# Reading a nanobody interface on a hemerythrin-like protein

The starting design is a 122-residue nanobody, modelled with all three CDR loops against a hemerythrin-like domain-containing protein from unclassified Elusimicrobiota.

Target: MKPAIKDLMDDHQVILKMLRALNGMCLRLGEGKDVAAADLDAALDFIKTFADFCHHGKEEDILFPAMAEVGFPREGGPVAVMLMEHEQGRADVRSLSAALERARSGDSAALKDVSRSVMGYASLLSAHIGKEDNILYPMAMDAIPEARWKVLKNEFDLVESERMGPKRRAGYAALVDRLLLAYPAPELARPSGGMCH

Starting nanobody: QVQLVESGGGSVQPGESLRLSCQASGRDFFPPAMAWYRQAPGKQRELVARIGYGGKTEYGDSAWGRFTISRDNTRNTVYLQMTSLNVEDTAVYYCNGKVVDLNGDMEQYDYWGRGTQVTVSS

Folding the sequences together gives this model.
């Protein structure tokens, strides 16, 4: 396994834990129980920074362009499918953010929209991660020349240092562990079913 | 659905050359790897050559040094240039492709062509 790909797959393990915690929050909301607003805000920050700004940044700015260099099409191919799903994930995050603002303003009906947005995001990202780990990343490792991988790893390290850094990364790992403890849920099912009700 | 269609087979004399082609056709697919296999009468199907999307190649023992696999990704076509043919190269040559379905789940499937006959005889 290439070190750059291992970095991305390690990020996926942290993201999957957050998706589990998000489902646990949805289960509590569905039971009429409280979920701390600060915990939903921290989860949203994780999604925007860890999952999108840093992790998808490595993919969109580095890995996917490297796949295009070896002939993967920019439109109508597997990279385009992954980019479309990144944009759908961003749309789900915007819906979640808007629903959280409504809930803060006292609109109790917004909690259903929070749950719907979380469930949509968790289902989308869980399936997306499966496609990347099992299909896209193997294709990239097969197609990109051996000599290129050290350069890609160095470019990933630069993104990591500029957008994350070890102190923030450790903080997000601790956040994910805390949220999963506070909001336990079954391990995420494979993509055919969301867990939040 | 994806179809793989071979062409370029035929009868030749020992020492001559042939070029086989295989075109993948269909909608909403991506073929990350393609290969040529062959099966002589009474023998098991064997790998002749494999090529990845980025151009990495693998050759079976019987093909090394005599056959060259290449691909044109803009046409979804893979080629097998065969040189110095001998009677032991007589077989049906099959195109194989690992193909990703781009609709929804990005599942990967193996597809086989119907084969093209290569006959080497004096």
């Amino acid at each position: 396994m290439k070190p750059a790909i291992k970095d991305l797959m390690d990020d996926h393990q942290v993201i999957l834990k957050m998706l589990r915690a998000l489902n646990g929050m949805c289960l509590r909301l569905g039971e009429g129980k409280d979920v701390a607003a600060a915990d939903l805000d921290a989860a949203l920050d994780f999604i925007k920074t860890f999952a999108d700004f840093c992790h998808h940044g490595k993919e969109e700015d580095i890995l996917f362009p490297a796949m295009a260099e070896v002939g993967f099409p920019r439109e109508g191919g597997p990279v385009a499918v992954m980019l479309m799903e990144h944009e759908q994930g961003r749309a789900d995050v915007r819906s979640l953010s808007a629903a959280l603002e409504r809930a803060r303003s006292g609109d109790s009906a917004a909690l259903k929209d929070v749950s719907r947005s979380v469930m949509g995001y968790a289902s989308l990202l869980s399936a997306h991660i499966g496609k990347e780990d099992n299909i896209l990343y193997p294709m990239a490792m097969d197609a990109i020349p051996e000599a290129r991988w050290k350069v890609l790893k160095n470019e990933f390290d630069l993104v990591e240092s500029e957008r994350m850094g070890p102190k923030r990364r450790a903080g997000y790992a601790a956040l994910v562990d805390r949220l999963l403890l506070a909001y336990p849920a079954p391990e995420l099912a494979r993509p055919s079913g969301g867990m939040c009700h | 659905q994806v179809q793989l269609v071979e062409s370029g087979g035929g009868s030749v004399q020992p020492g001559e050359s042939l070029r086989l082609s295989c075109q993948a056709s269909g909608r909403d697919f991506f073929p990350p790897a393609m290969a040529w296999y062959r099966q002589a009468p009474g023998k098991q199907r064997e790998l002749v050559a494999r090529i990845g999307y980025g151009g990495k190649t693998e050759y079976g023992d019987s093909a090394w040094g005599r056959f060259t696999i290449s691909r044109d990704n803009t046409r979804n076509t893979v080629y097998l240039q065969m040189t110095s043919l001998n009677v032991e190269d007589t077989a049906v040559y099959y195109c194989n492709g690992k193909v990703v379905d781009l609709n929804g789940d990005m599942e990967q499937y193996d597809y086989w062509g119907r084969g093209t006959q290569v006959t080497v005889s004096s």

Numbering runs sequentially along each chain, with no antibody scheme. In CDR1, Phe30 rests on the target's Phe72, Pro73, Pro78 and Met139. In CDR2, Tyr53 and Lys56 hydrogen-bond to target backbone. CDR3 lies across the target's Pro78, Lys131 and Ile135.

Every structure here, and every gain or loss, is a computational estimate rather than a measurement. Each mutant is compared with its parent, the best design so far.

## 1. Gly54 to Tyr, Val100 to Phe, Asp105 to Gln

Are these substitutions expected to enhance or reduce affinity? They are expected to reduce it sharply. The parent's Gly54 grazes target Val70 and Ala143, Val100 packs against Ile135, and Asp105 brushes Lys131. The mutant has no reliable pose. Two new aromatic rings may crowd the interface, though no single substitution can be blamed.

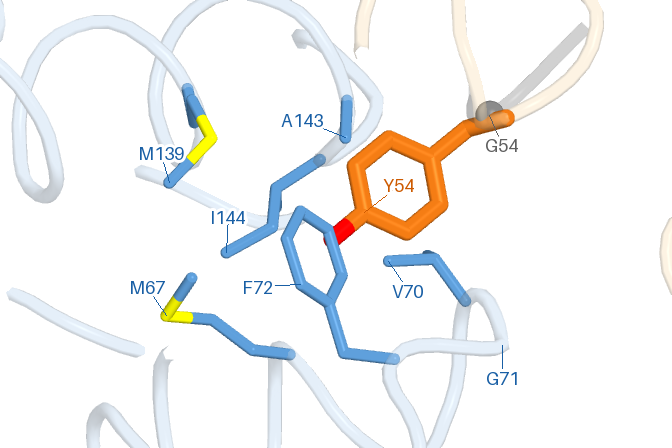
Gly54 to Tyr, laid onto the parent's pose near target Val70 and Ala143, with the old side chain gray, the new one orange and target residues blue. Each close-up shows one of several predicted models, with close polar atoms joined by dashes; the discussion ignores those that don't recur across predictions.

## 2. Gly52 to Lys

Does this mutant outperform the parent in predicted binding? No, it underperforms. Gly52 in CDR2 only just reaches target Asp142. Lysine could in principle pair with that acid, but the pose becomes uncertain, perhaps because a long side chain does not fit.

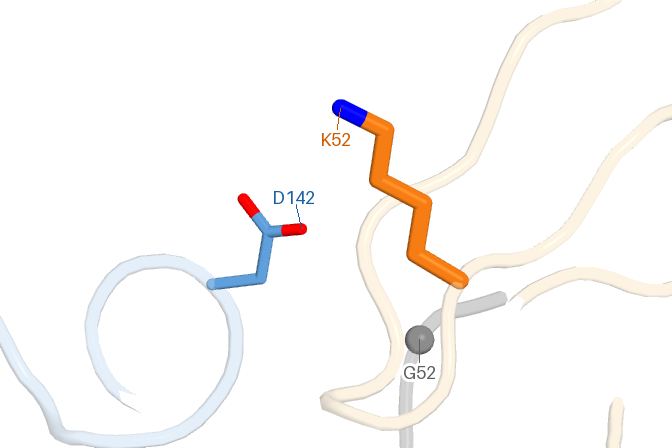
Gly52 to Lys beside target Asp142.

## 3. Phe30 to Leu, Asp105 to Gln, Gln108 to Leu

Does this trio bring stronger predicted binding? No, binding weakens greatly, and the model cannot place the mutant with confidence. Asp105 and Gln108 only skim target Lys131 and Ile135, whereas Phe30 covers a broad nonpolar patch. Losing its ring is a plausible cause, but is not tested alone here.

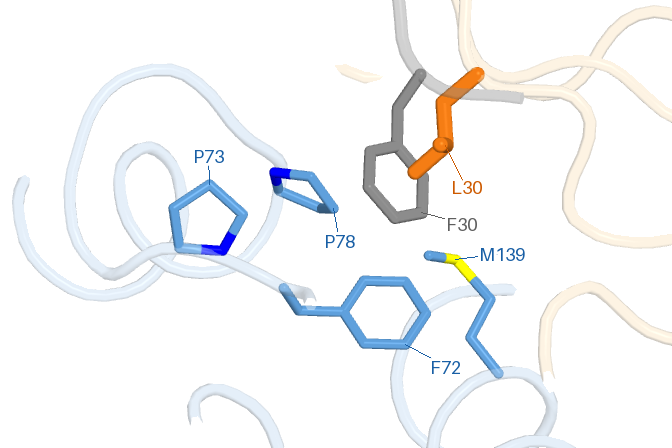
Phe30 to Leu by target Phe72, Pro73, Pro78 and Met139.

## 4. Gly54 to Pro

Does proline here reduce predicted affinity? Yes, by a lot, leaving no dependable pose. Gly54 passes close to target Val70 and Ala143. Proline adds bulk and restricts the backbone, and either could disturb CDR2.

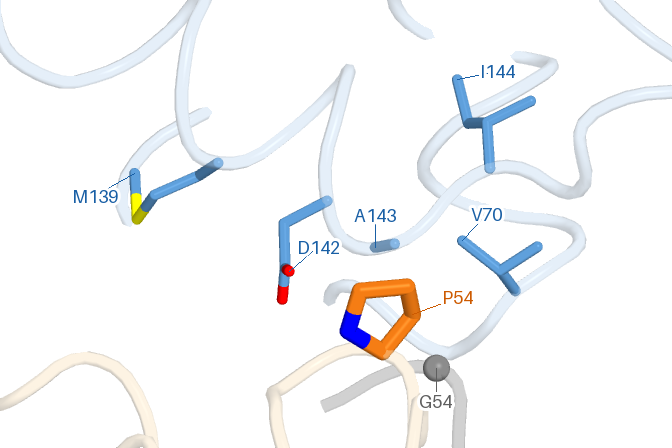
Gly54 to Pro, laid onto the parent's pose near target Val70 and Ala143.

## 5. Tyr53 to Ala

Should we expect higher or lower affinity? Lower. Tyr53 packs against target Gly71 and Phe72 and hydrogen-bonds to the Gly71 backbone. Alanine offers little packing surface and no side-chain hydrogen bond, which may be why the mutant finds no settled position.

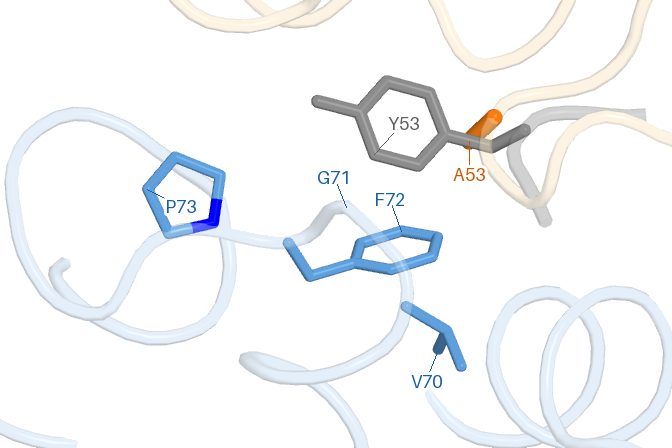
Tyr53 to Ala next to target Gly71 and Phe72.

## 6. Tyr53 to Leu, Lys56 to Ser, Gly104 to Arg

Is it fair to say this mutant beats the parent? No, it is predicted to do far worse, with no trustworthy pose. All three positions make hydrogen bonds in the parent: Tyr53 to target Gly71, Lys56 to the backbone of Met141 and Asp142, and Gly104 to Lys131. Arginine may also repel that lysine, but the effects cannot be separated.

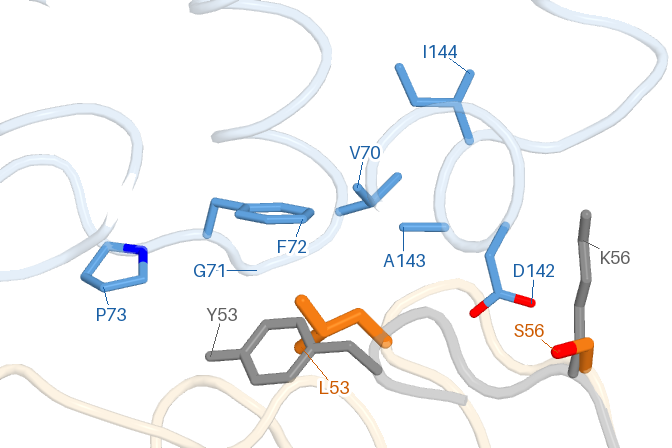
Tyr53 to Leu and Lys56 to Ser near target Gly71, Phe72 and Asp142.

## 7. Ala33 to Ser, Tyr53 to Val, Glu58 to Lys

Does this combination strengthen binding? Yes, stronger binding is predicted, and this mutant becomes the parent. Val53 gives up the hydrogen bond to target Gly71 but still packs against Phe72, so tyrosine is dispensable in this setting. Positions 33 and 58 make no lasting target contact before or after. The gain belongs to the three together.

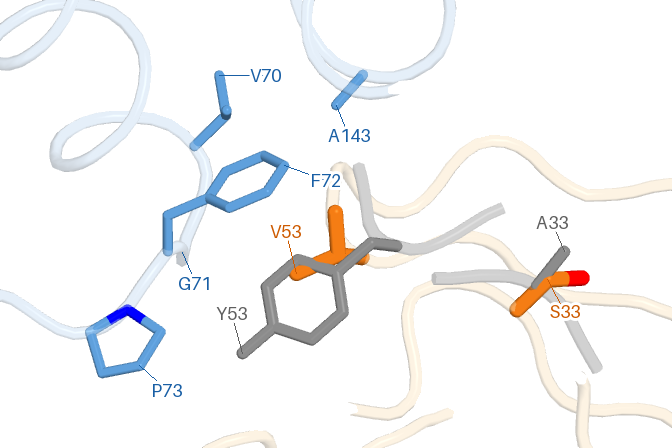
Tyr53 to Val and Ala33 to Ser, with target Gly71, Phe72 and Ala143.

## 8. Phe30 to Ile

Does isoleucine here lower computed affinity? Yes, severely, and the pose is no longer credible. Isoleucine is hydrophobic, but its branched shape probably cannot match a flat ring across target Phe72, Pro73, Pro78 and Met139.

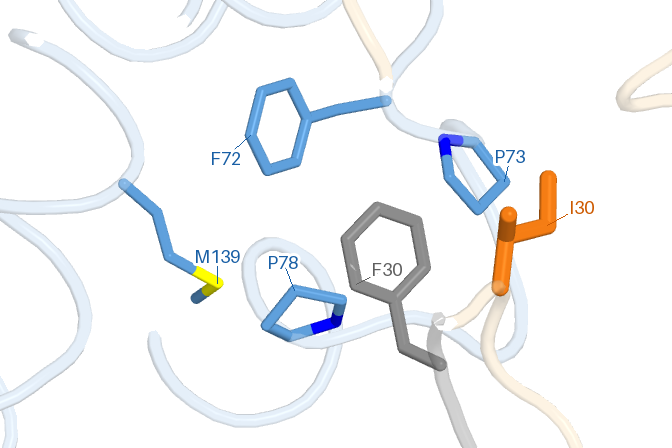
Phe30 to Ile, laid onto the parent's pose by target Phe72, Pro73, Pro78 and Met139.

## 9. Val99 to Ile

Is this substitution expected to help or hurt affinity? It is expected to help, and is carried forward. Neither side chain at this CDR3 position holds a target contact, and the binder's Met106 even loses its packing on target Val81. The contacts do not explain the gain.

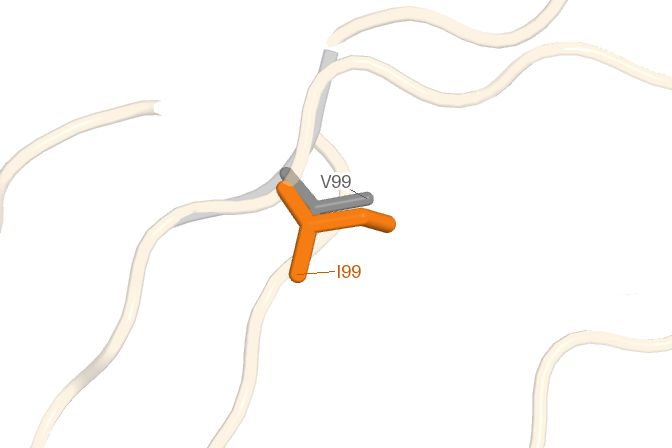
Val99 to Ile, with no target residue close enough to draw.

## 10. Gly54 to Met

Does methionine here outperform the parent's glycine? No, predicted binding falls far short, with no convincing pose. Even a flexible side chain seems hard to accommodate beside target Val70 and Ala143.

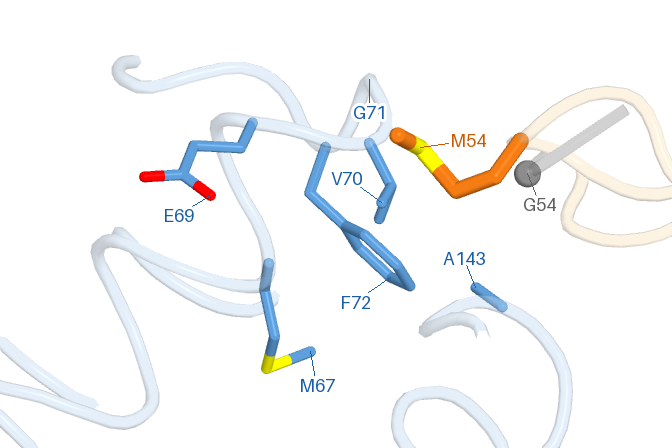
Gly54 to Met, laid onto the parent's pose near target Val70, Phe72 and Ala143.

## 11. Gly54 to Thr

Does threonine bring tighter binding? No, modelled binding is much weaker. Thr54 does pack against target Val70 and Ala143, which glycine only grazes. But the nanobody shifts, and its Gly104 loses the backbone hydrogen bond to target Lys131. A new local contact can apparently cost the fit elsewhere.

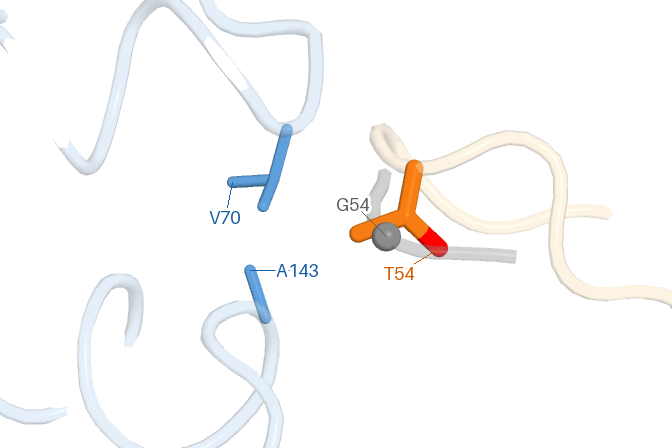
Gly54 to Thr beside target Val70 and Ala143.

## 12. Asn103 to Ser

Does this substitution reduce predicted affinity? No, it raises it, and Ser103 joins the parent. Neither residue touches the target consistently. A smaller polar side chain might suit the shape of CDR3, but the contacts offer no explanation.

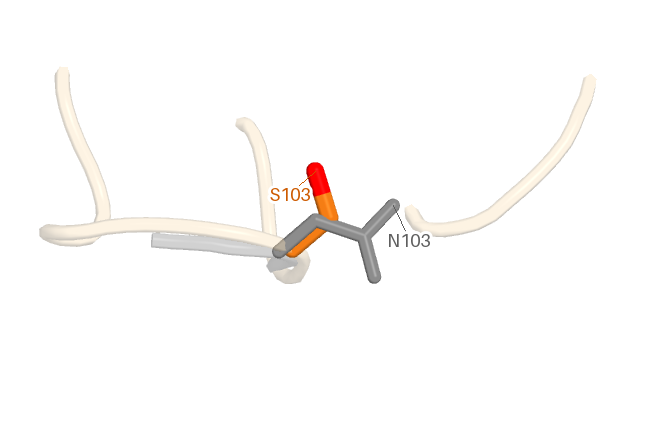
Asn103 to Ser, with no target residue near enough to show.

## 13. Phe30 to Tyr

Is the added hydroxyl expected to enhance or reduce affinity? It is expected to reduce it greatly, and no clear pose emerges. Phe30 sits among nonpolar target side chains, where a hydroxyl may lack room or a hydrogen-bond partner.

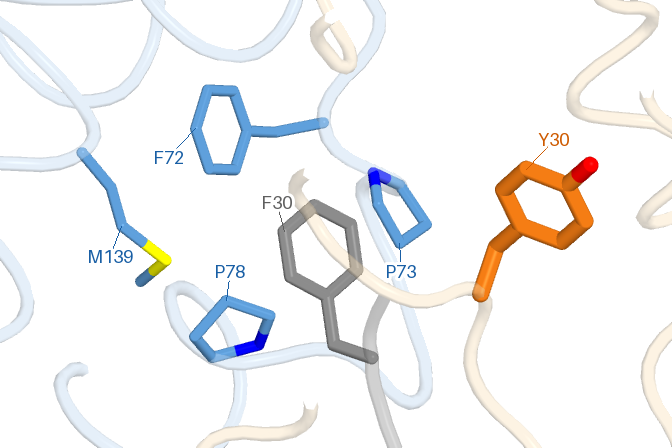
Phe30 to Tyr, laid onto the parent's pose by target Phe72, Pro73, Pro78 and Met139.

## 14. Met106 to Tyr

Would it be correct to rank this mutant above the parent? No, it is predicted to bind far less well, and its placement is unreliable. Met106 in CDR3 nestles against target Pro78, Lys131 and Ile135. A flexible chain can probably follow that surface where a rigid ring cannot.

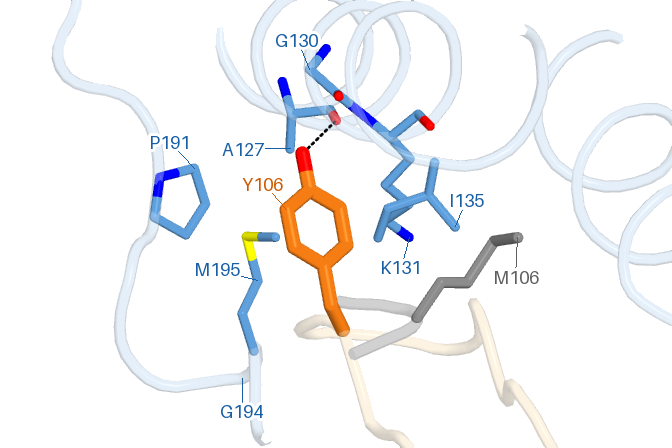
Met106 to Tyr near target Lys131 and Ile135.

## 15. Phe29 to Pro, Phe30 to Trp, Pro32 to Ile

Do these CDR1 substitutions give stronger predicted binding? No, it drops steeply. Trp30 keeps target Pro73 and Pro78, gains Gly77 and hydrogen-bonds to the Gly76 backbone, but loses Phe72 and Met139. Ile32 meets Met139 as proline does, while Pro29 drops a faint contact with Gly76. The pose shifts and the binder's Val100 leaves Ile135, a cost that cannot be pinned on one substitution.

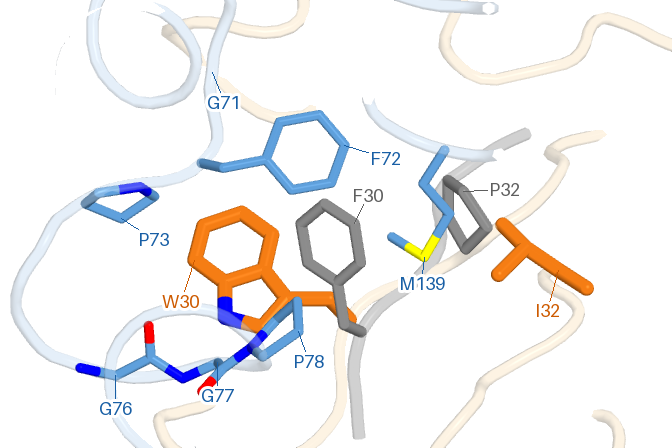
Phe30 to Trp and Pro32 to Ile by target Pro73, Gly76, Pro78 and Met139.

## 16. Gly104 to Glu

Does glutamate here reduce computed affinity? Yes, it does. In the current parent, Gly104 only brushes target Lys131. Glu104 makes a backbone hydrogen bond to it, but no salt bridge appears. These contacts do not account for the loss; the loop may need glycine's flexibility.

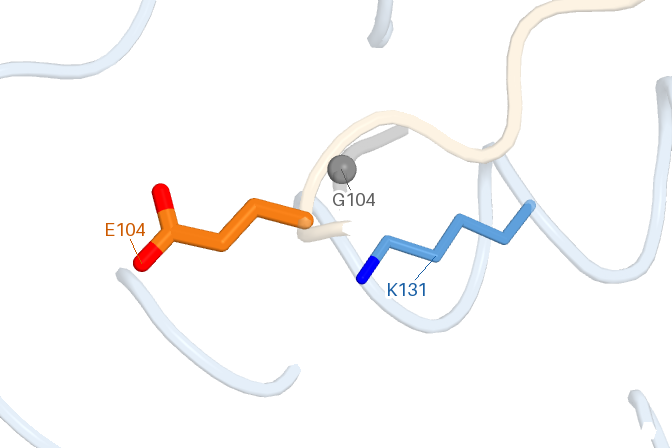
Gly104 to Glu beside target Lys131.

## 17. Val100 to Ser

Is serine expected to raise or lower affinity? To lower it substantially, leaving the pose in doubt. Val100 makes a hydrophobic contact with target Ile135, which a small polar side chain is unlikely to replace.

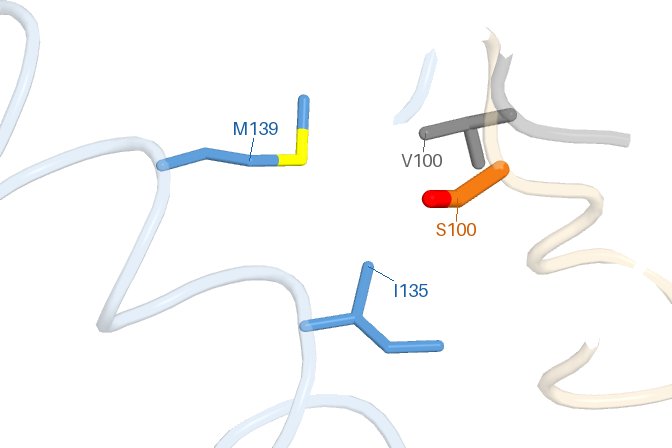
Val100 to Ser near target Ile135 and Met139.

## 18. Phe30 to Ile

Does this substitution outperform the parent now that Ile99 and Ser103 are present? No, predicted binding is again far worse, with no secure pose. Those CDR3 changes do not seem to relieve the need for phenylalanine against target Phe72, Pro73, Pro78 and Met139.

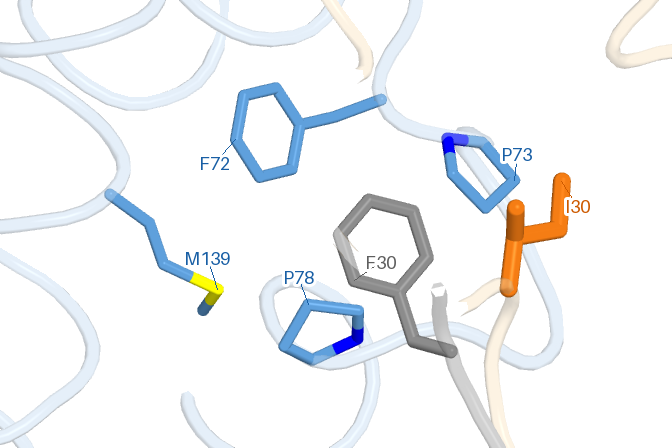
Phe30 to Ile, laid onto the current parent's pose by target Phe72, Pro73, Pro78 and Met139.

## What this target wants

The best design is mutant 12, carrying Ser33, Val53, Lys58, Ile99 and Ser103. It has a confidently modelled interface and is predicted to bind far better than the start.

Final nanobody: QVQLVESGGGSVQPGESLRLSCQASGRDFFPPSMAWYRQAPGKQRELVARIGVGGKTKYGDSAWGRFTISRDNTRNTVYLQMTSLNVEDTAVYYCNGKIVDLSGDMEQYDYWGRGTQVTVSS

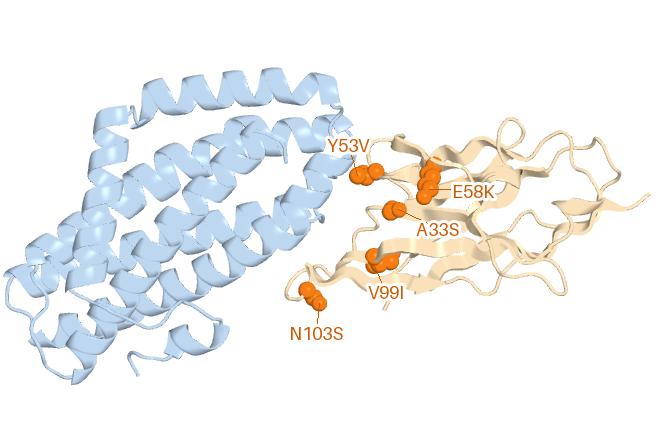
The final complex, with the target pale blue, the binder pale orange and side chains that differ from the start as orange spheres.

The predictions favor a largely nonpolar interface. Phe30 covers target Phe72, Pro73, Pro78 and Met139, with Pro32 also on Met139 and Val53 against Gly71 and Phe72. In CDR3, hydrophobic Val100 meets Ile135, Leu102 lies on Gly77, Pro78 and Val81, and flexible Met106 spans Pro78, Lys131 and Ile135. The binder's Asp105 adds a salt bridge to target Arg190 in the final model, though it is never tested alone.

They also favor keeping glycine at binder positions 52, 54 and 104, and avoiding replacements for Phe30, serine at 100, tyrosine at 106 and alanine at 53. The two single substitutions that improve predicted binding, Ile99 and Ser103, are modest changes in CDR3 that make no steady contact with the target.